The starting design was a 91-residue minibinder that lay with its first helix against suppressor-of-stellate-like protein isoform X1 from Drosophila serrata. All structures and outcomes here were computed, and none was measured in an assay.

Target sequence, possibly one domain of the protein: MSEKQGTRPFASAPVCSWIKWFTGLQGHNFLCRVPSDYIMDRFNTIGLETLVPNFKLTLDIILDPDVAGVVWNKSVDPTDLETLFGLIHARYILTSSGLEAMCKKYESGEFGMCPKFYCKGQNTLPVGLSDDWGHSNVKLYCPRCRDVFQPNSSCCLLDGAMFGTTFPHMFFMQMPELRPHPPEEKYVCRSITRI

Starting binder: MSRRDREIRALLSFLTFPAFNAAGLGPENLKEFSVEREGDEIVLRVKPRDVSDEDFERVFEKLSKLARLNFKEVRGSRDPRTGWIILRLKE

Predicted structure:
């Protein structure tokens, strides 16, 4: 008798939290998978109650896959789910664990590369132009030329506030050994072959 | 993108969660997702990956049902051979 006849395997049942789902969507690979333990510690969410309507219900949906039915009755605005998670994400990626998670993504090139030829494929980091929600979409910071670019991916519509304005600075403060040298082609040689 | 278009994309993106979850599927089974405004319609395109024909139909049916709770008109089609589910929606 297989599990198919008497019970549904728990591995195929609602194991997928909203966090796992949302961060796993196409175009959302810039997001790291914030641990639920981080979110459940209310000190990590202090102040967010005033920024997101229905904060407690919204947070419960983010943390508990068993509340899916509540979401289906339109009592929760999906925009508020994204806003609350995004603001939590911006805090998380500045922690030691969050920086480490984002470092793995950076080293694998998940954020994409600097478009400038003389940066020779330098991996970039996500950055927001504002810490305030709704200002602009996420941008990419090149640590080699120190310029900020629009992502080339058509799927990158994530709010810049999900990352915030200080993330690349904090990243390299924690991991200074990952800071690249400036591009060599910024050193303009005079025509030294002429006398 | 307008504020309304961002809200609609967020809603449709969210609806894929219960639709796939009801079939026991995770984000690894969602290959492609796009939302585009085409005239007076909103077009949701979803391509599941590594799913049985039965689960493909479950996703289509659940996603269509959820969309009808949120939009005035929903015209759905799916082709398991190409793997595409397409919903055309009117506010």
């Amino acid at each position: 008798m297989s599990e198919k006849q008497g019970t549904r395997p728990f591995a195929s049942a609602p194991v997928c939290s909203w966090i796992k789902w949302f961060t796993g969507l196409q175009g959302h690979n810039f997001l790291c998978r914030v641990p639920s333990d981080y979110i459940m510690d209310r000190f990590n969410t202090i102040g967010l109650e005033t920024l997101v309507p229905n904060f407690k219900l919204t947070l419960d949906i983010i943390l508990d896959p068993d509340v899916a039915g509540v979401v289906w009755n339109k009592s929760v605005d999906p925009t508020d789910l994204e806003t609350l998670f995004g603001l939590i994400h911006a805090r998380y990626i500045l922690t030691s664990s969050g920086l480490e998670a984002m470092c793995k993504k950076y080293e694998s090139g998940e954020f994409g590369m600097c478009p400038k030829f003389y940066c020779k494929g330098q991996n970039t980091l996500p950055v927001g132009l504002s810490d305030d929600w709704g200002h602009s979409n996420v941008k990419l910071y090149c640590p080699r030329c120190r310029d900020v670019f629009q992502p080339n991916s058509s799927c990158c519509l994530l709010d810049g506030a999900m990352f915030g304005t200080t993330f690349p600075h904090m990243f390299f403060m924690q991991m200074p050994e990952l800071r690249p040298h400036p591009p060599e082609e910024k050193y303009v040689c005079r025509s030294i072959t002429r006398i | 993108m307008s504020r309304r278009d961002r809200e609609i994309r967020a809603l449709l993106s969210f609806l894929t969660f219960p639709a796939f979850n009801a079939a026991g599927l995770g984000p690894e089974n969602l290959k492609e997702f796009s939302v585009e405004r085409e005239g007076d319609e909103i077009v949701l395109r979803v391509k599941p990956r590594d799913v049985s024909d039965e689960d493909f139909e479950r996703v289509f049916e659940k996603l269509s049902k959820l969309a009808r709770l949120n939009f005035k008109e929903v015209r759905g089609s799916r082709d398991p051979r190409t793997g595409w589910i397409i919903l055309r929606l009117k506010e």

From that helix, Phe14, Phe17, Pro18 and Phe20 met a largely hydrophobic target surface that included Trp18, Trp21, Trp72, Pro78 and Leu81. The following loop also rested on the target's Trp21, while the first strand and second helix added backbone hydrogen bonds. Each variant was built on the best design so far, the incumbent, and compared with it.

E32Q removed the charge from a first-strand glutamate that grazed the target's Gln26. It was predicted to be affinity-neutral, and the starting design stayed. Gln32 made no lasting contact, suggesting that the charge had contributed little.

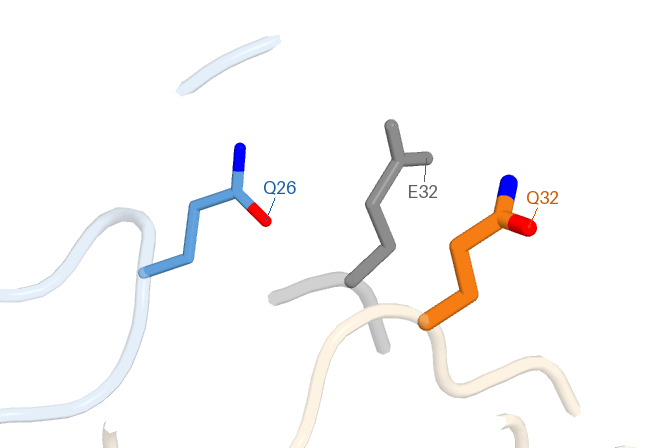
E32Q near the target's Gln26, with the old side chain gray, the new one orange and target residues blue. Dashes in these pictures mark polar contacts in a single prediction; the text follows the consensus of the predictions, so the two can differ.

L66M replaced a second-helix leucine that leaned on the target's Trp72. The variant was expected to grip just as firmly as the incumbent and was not kept. Met66 lost that contact, but hydrogen bonds appeared from binder Arg6 to target Asn137 and the Leu157 backbone, and from binder Glu32 to target Gln26, perhaps compensating.

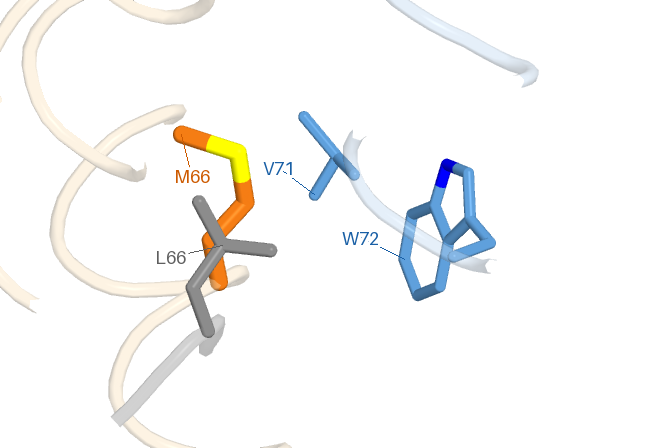
L66M with the target's Val71 and Trp72.

L69E put an acid on the second helix, where leucine made a backbone hydrogen bond to the target's Lys74. Estimated affinity was higher, and the variant became the incumbent. The backbone bond persisted, and binder Arg9 and Glu32 gained hydrogen bonds to target His28 and Gln26, respectively. A negative charge near Lys74 may have helped, although no salt bridge appeared.

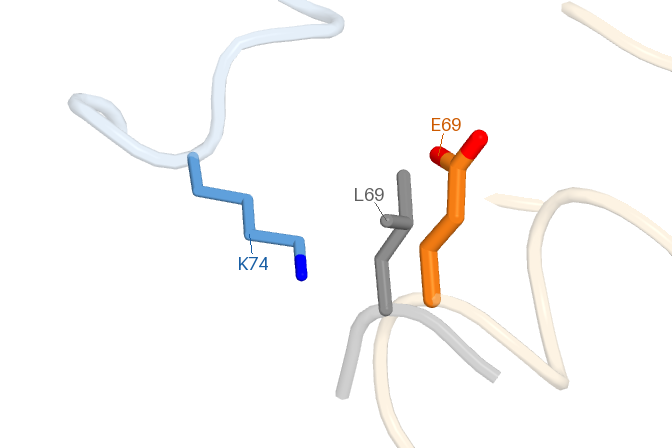
L69E with the target's Lys74.

E28K reversed the charge of a loop residue in marginal contact with the target's Lys20. Predicted recognition was poorer, so the edit was dropped. Lys28 found no steady partner, and binder Arg9 lost its bond to target His28, although binder Asn21 settled against target Pro14. Repulsion between the lysines was a plausible cause.

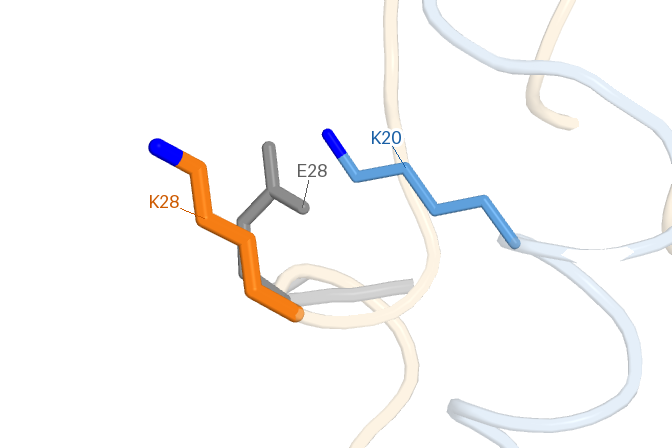
E28K with the target's Lys20.

F14L shrank a first-helix side chain that nestled among the target's Trp18, Pro78 and Leu81. The variant behaved as a compromised binder in the prediction and was discarded. Leu14 kept Pro78 and Leu81 but traded Trp18 for Val71. Its short, branched shape may have fitted this hydrophobic patch less well.

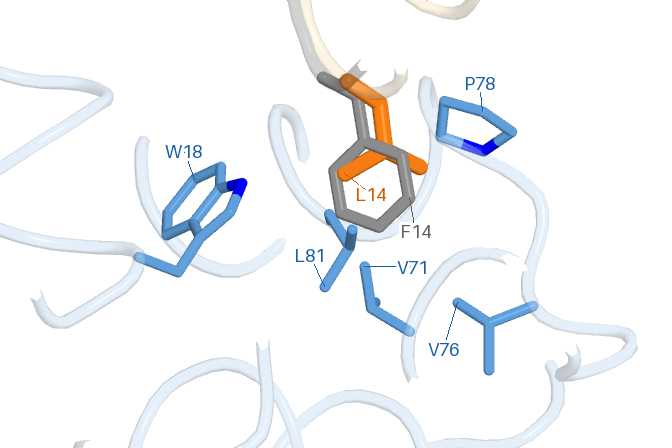
F14L among the target's Trp18, Val71, Val76, Pro78 and Leu81.

A22S added a hydroxyl to a first-helix residue with no stable target contact. The change was computed to be affinity-neutral and was not retained. Ser22 also stayed clear of the target, and a salt bridge appearing between binder Glu28 and target Lys20 brought no evident net benefit.

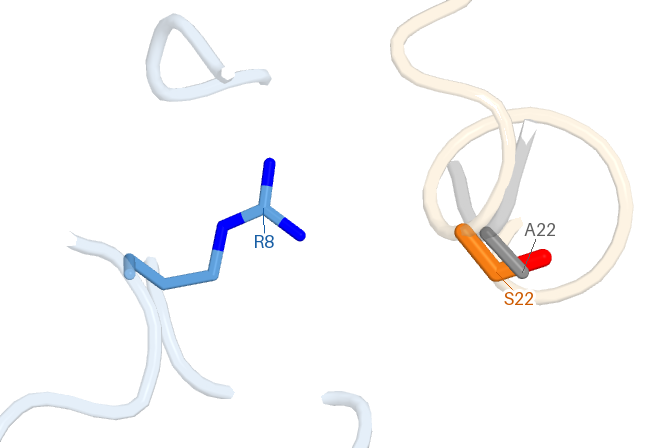
A22S with the target's Arg8.

S34T added a methyl group to a first-strand serine that lay away from the target. The variant was predicted to grip more firmly and took over as incumbent, carrying L69E with it. The contacts did not explain this: Thr34 made none, while the binder's Arg9 and Glu32 lost their hydrogen bonds and its Phe14 left target Trp18. Threonine generally suits β-strands, so it may have steadied the fold.

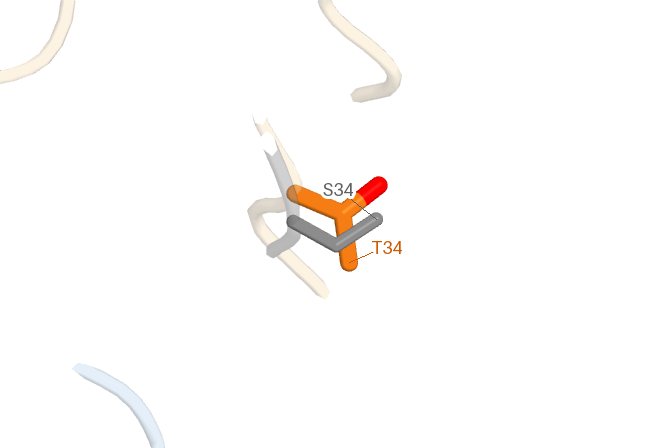
S34T, with no target residue close enough to be drawn.

P18L replaced a first-helix proline that rested against the target's Trp72. Estimated affinity exceeded the incumbent's, and the edit was kept alongside L69E+S34T. Leu18 reached both Trp72 and Ala68 of the target. Binder Leu11 shifted from target Pro78 to Trp72, and binder Phe14 picked up target Trp18 and Ile61. Leucine offers more hydrophobic surface and restores the backbone NH that proline lacks, so both packing and helix geometry may have benefited.

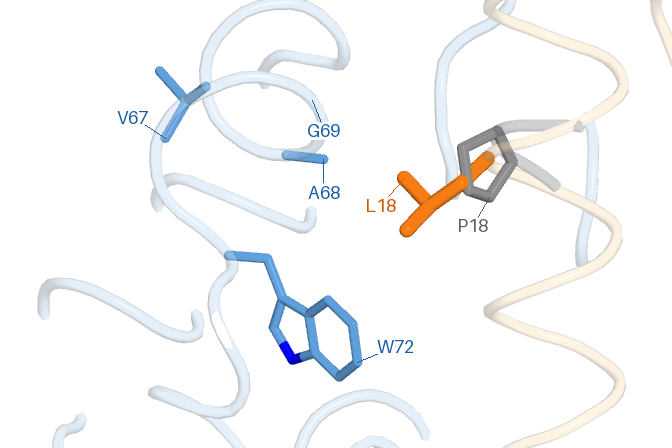
P18L with the target's Val67, Ala68, Gly69 and Trp72.

F17V removed a first-helix aromatic ring that lay against the target's Ser17, Trp18 and Trp21. Predicted recognition was far poorer, and the incumbent stood. Val17 touched only Trp21 and Val67. The binder also lost its Phe14, Thr16 and Glu28 contacts with target Ile61, Trp21 and Lys20, respectively, though its Asn21 and Asn70 gained target Ala68 and Lys74. Valine was probably too small to span the tryptophans, and it is also a poor helix former.

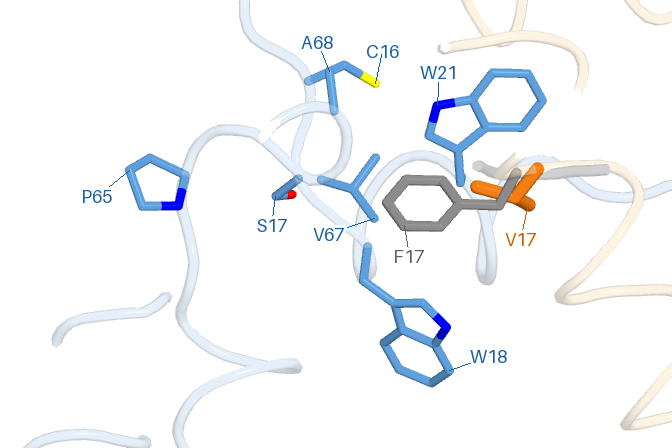
F17V with nearby target residues, including Ser17, Trp18, Trp21 and Val67.

L11E charged a first-helix position that sat against the target's Trp72. The variant was modelled as equivalent to the incumbent and was set aside. Glu11 merely brushed target Pro78, while binder Asn70 took over from Glu69 in hydrogen bonding to target Lys74. The leucine's contact seemed dispensable, perhaps because other binder residues also covered Trp72.

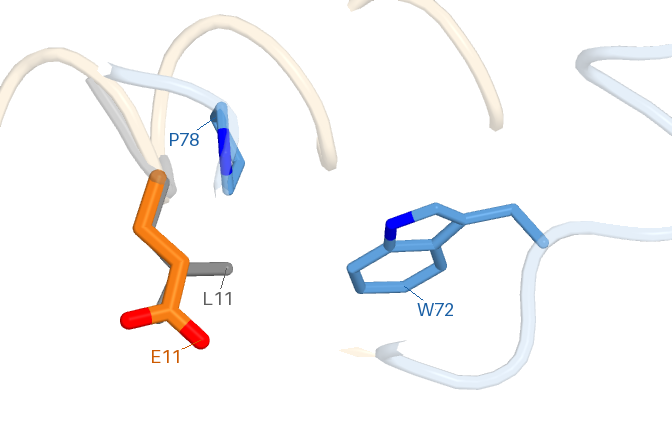
L11E with the target's Trp72 and Pro78.

E7D shortened a first-helix acid that touched the target's Thr79. This was an affinity-neutral change in the prediction and was not carried forward. Asp7 still reached Thr79, so the extra length appeared unnecessary.

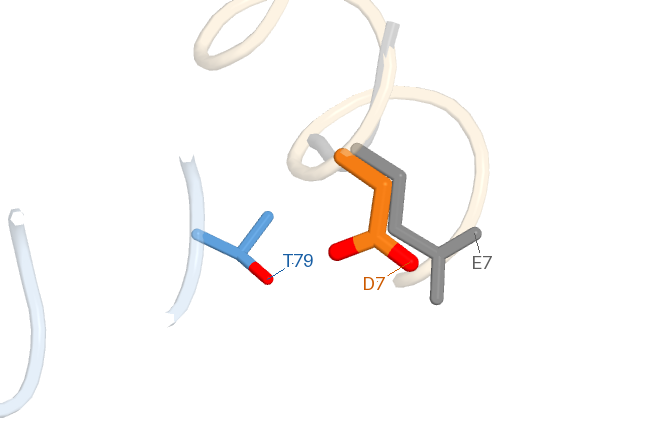
E7D with the target's Thr79.

A10Q enlarged a first-helix alanine that sat close against the target's Pro78 and Thr79. The variant was expected to grip far less firmly and was rejected. Gln10 touched and hydrogen bonded to target Thr79 and Glu82, but it left Pro78, and binder Glu7 lost Thr79. The longer side chain probably disturbed a close fit that the new bonds could not make up for.

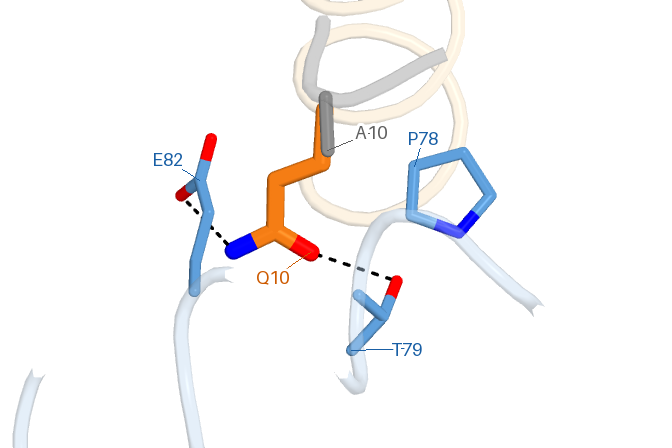
A10Q with the target's Pro78, Thr79 and Glu82.

R6F placed an aromatic ring early in the first helix, where arginine skimmed the target's Thr79, Asn137 and Leu157. Estimated affinity was close to that of the incumbent, which remained. Phe6 rested on Thr79, a small polar partner that probably offered the ring little.

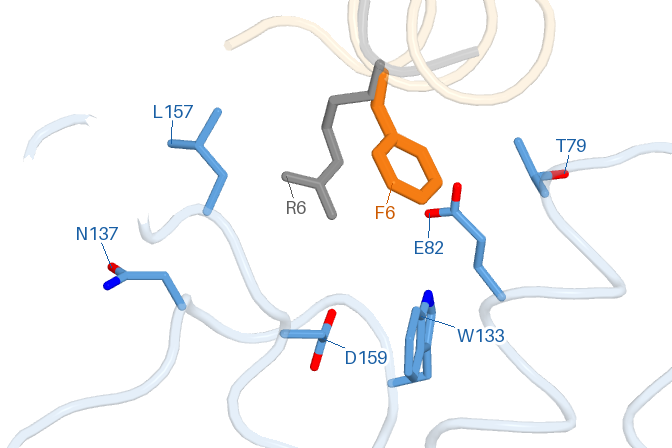
R6F with nearby target residues, including Thr79, Asn137 and Leu157.

F14M exchanged the first-helix ring, by then touching the target's Trp18, Ile61, Trp72, Pro78 and Leu81, for a flexible chain. Predicted recognition was intact, but the edit was not adopted. Met14 retained only Trp72 and Pro78, while binder Phe17 gained target Cys16. Methionine may have adapted to the patch better than leucine had, although the two were tried in different incumbents.

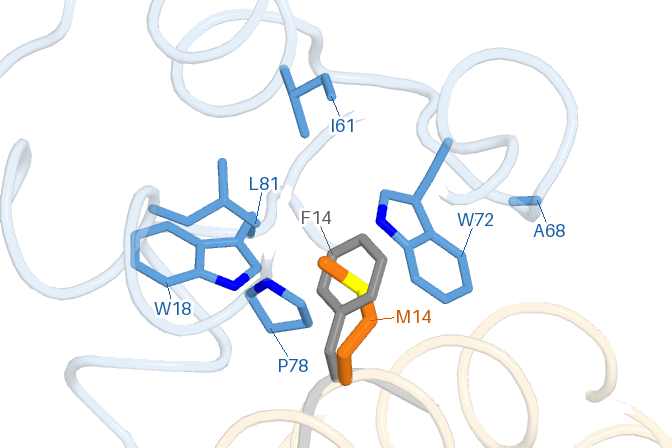
F14M among the target's Trp18, Ile61, Ala68, Trp72, Pro78 and Leu81.

E32H put an imidazole in place of the strand glutamate at the fringe of the target's Gln26. The variant was computed to bind like the incumbent and was left aside. His32 was equally loosely engaged, which, together with E32Q, suggested a tolerant edge position.

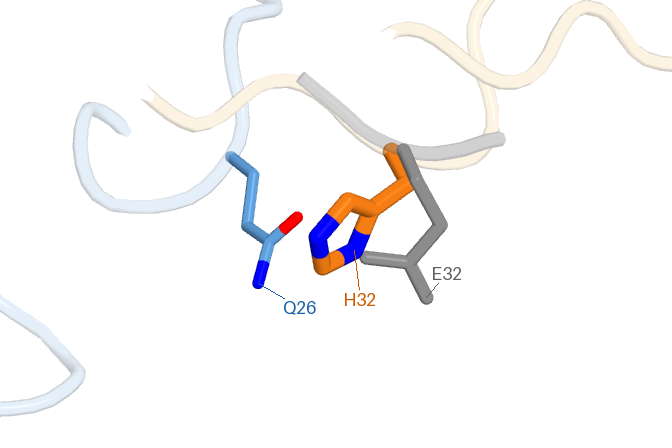
E32H with the target's Gln26.

S13Y introduced a large ring where a first-helix serine made a backbone hydrogen bond with the target's Trp21. The change was predicted to reduce affinity and was dropped. Tyr13 lay against target Leu25 and His28, but the bond to Trp21 was gone. Its bulk may have prevented the close approach that the bond required.

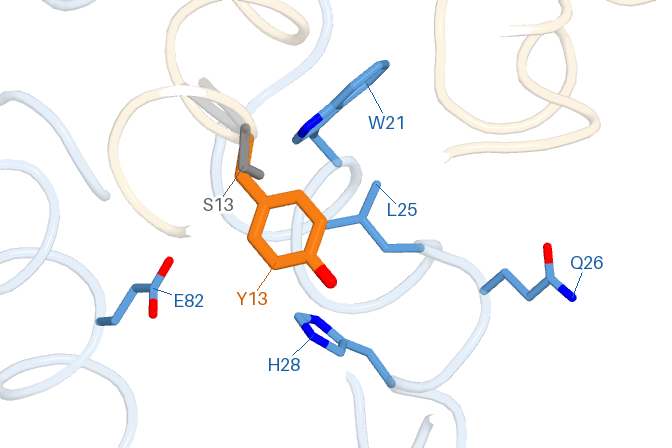
S13Y with nearby target residues, including Trp21, Leu25 and His28.

K31E reversed the charge of a first-strand lysine that only glanced off the target's Gln26. The variant was expected to hold the target just as firmly, and the incumbent was unchanged. Glu31 remained peripheral, and a neutral glutamine would be unlikely to prefer either charge.

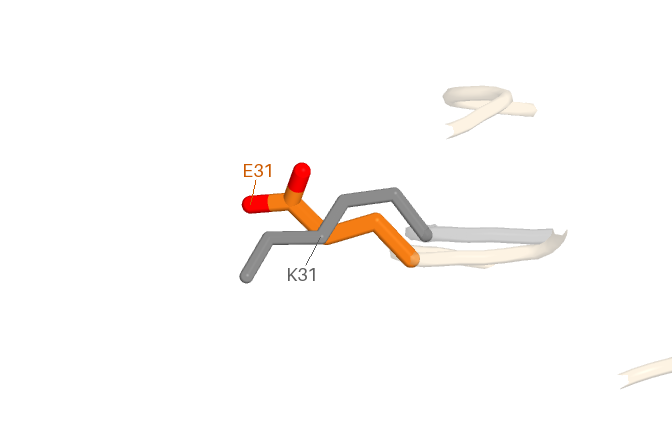
K31E, with no target residue close enough to be drawn.

The best design overall was P18L+S34T+L69E. It was predicted to bind far better than the start, and its modelled interface carried high confidence.

Final binder: MSRRDREIRALLSFLTFLAFNAAGLGPENLKEFTVEREGDEIVLRVKPRDVSDEDFERVFEKLSKLARENFKEVRGSRDPRTGWIILRLKE

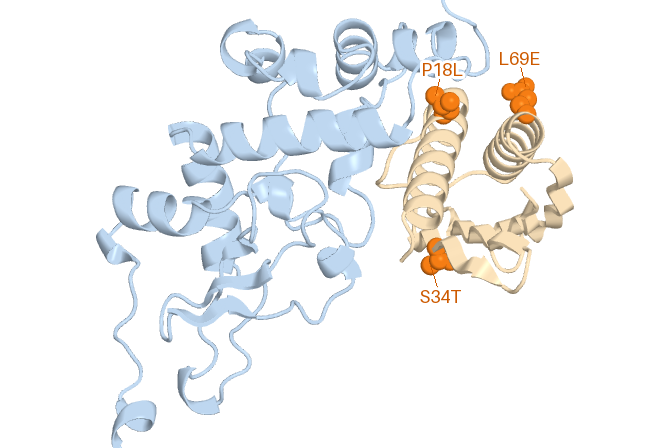
The final complex, with the target pale blue, the binder pale orange and side chains that differ from the start as orange spheres.

The predictions favored a helix that laid hydrophobic side chains across the target's Trp18, Trp21 and Trp72. On the binder, position 17 did far better with phenylalanine than valine, position 18 preferred leucine to proline, and position 14 accepted phenylalanine or methionine but suffered with leucine. Binder Thr16, Phe20, Pro27 and Leu30 also covered target Trp21, though none was varied. Small residues were favored at binder positions 10 and 13, acids at 28 and 69 near the target's Lys20 and Lys74, and threonine in the strand at 34. Binder positions 6, 7, 11, 22, 31, 32 and 66 tolerated the edits tried. The changes to avoid were a small side chain at 17, a positive charge at 28, and added bulk at 10 or 13, even when that bulk made new contacts.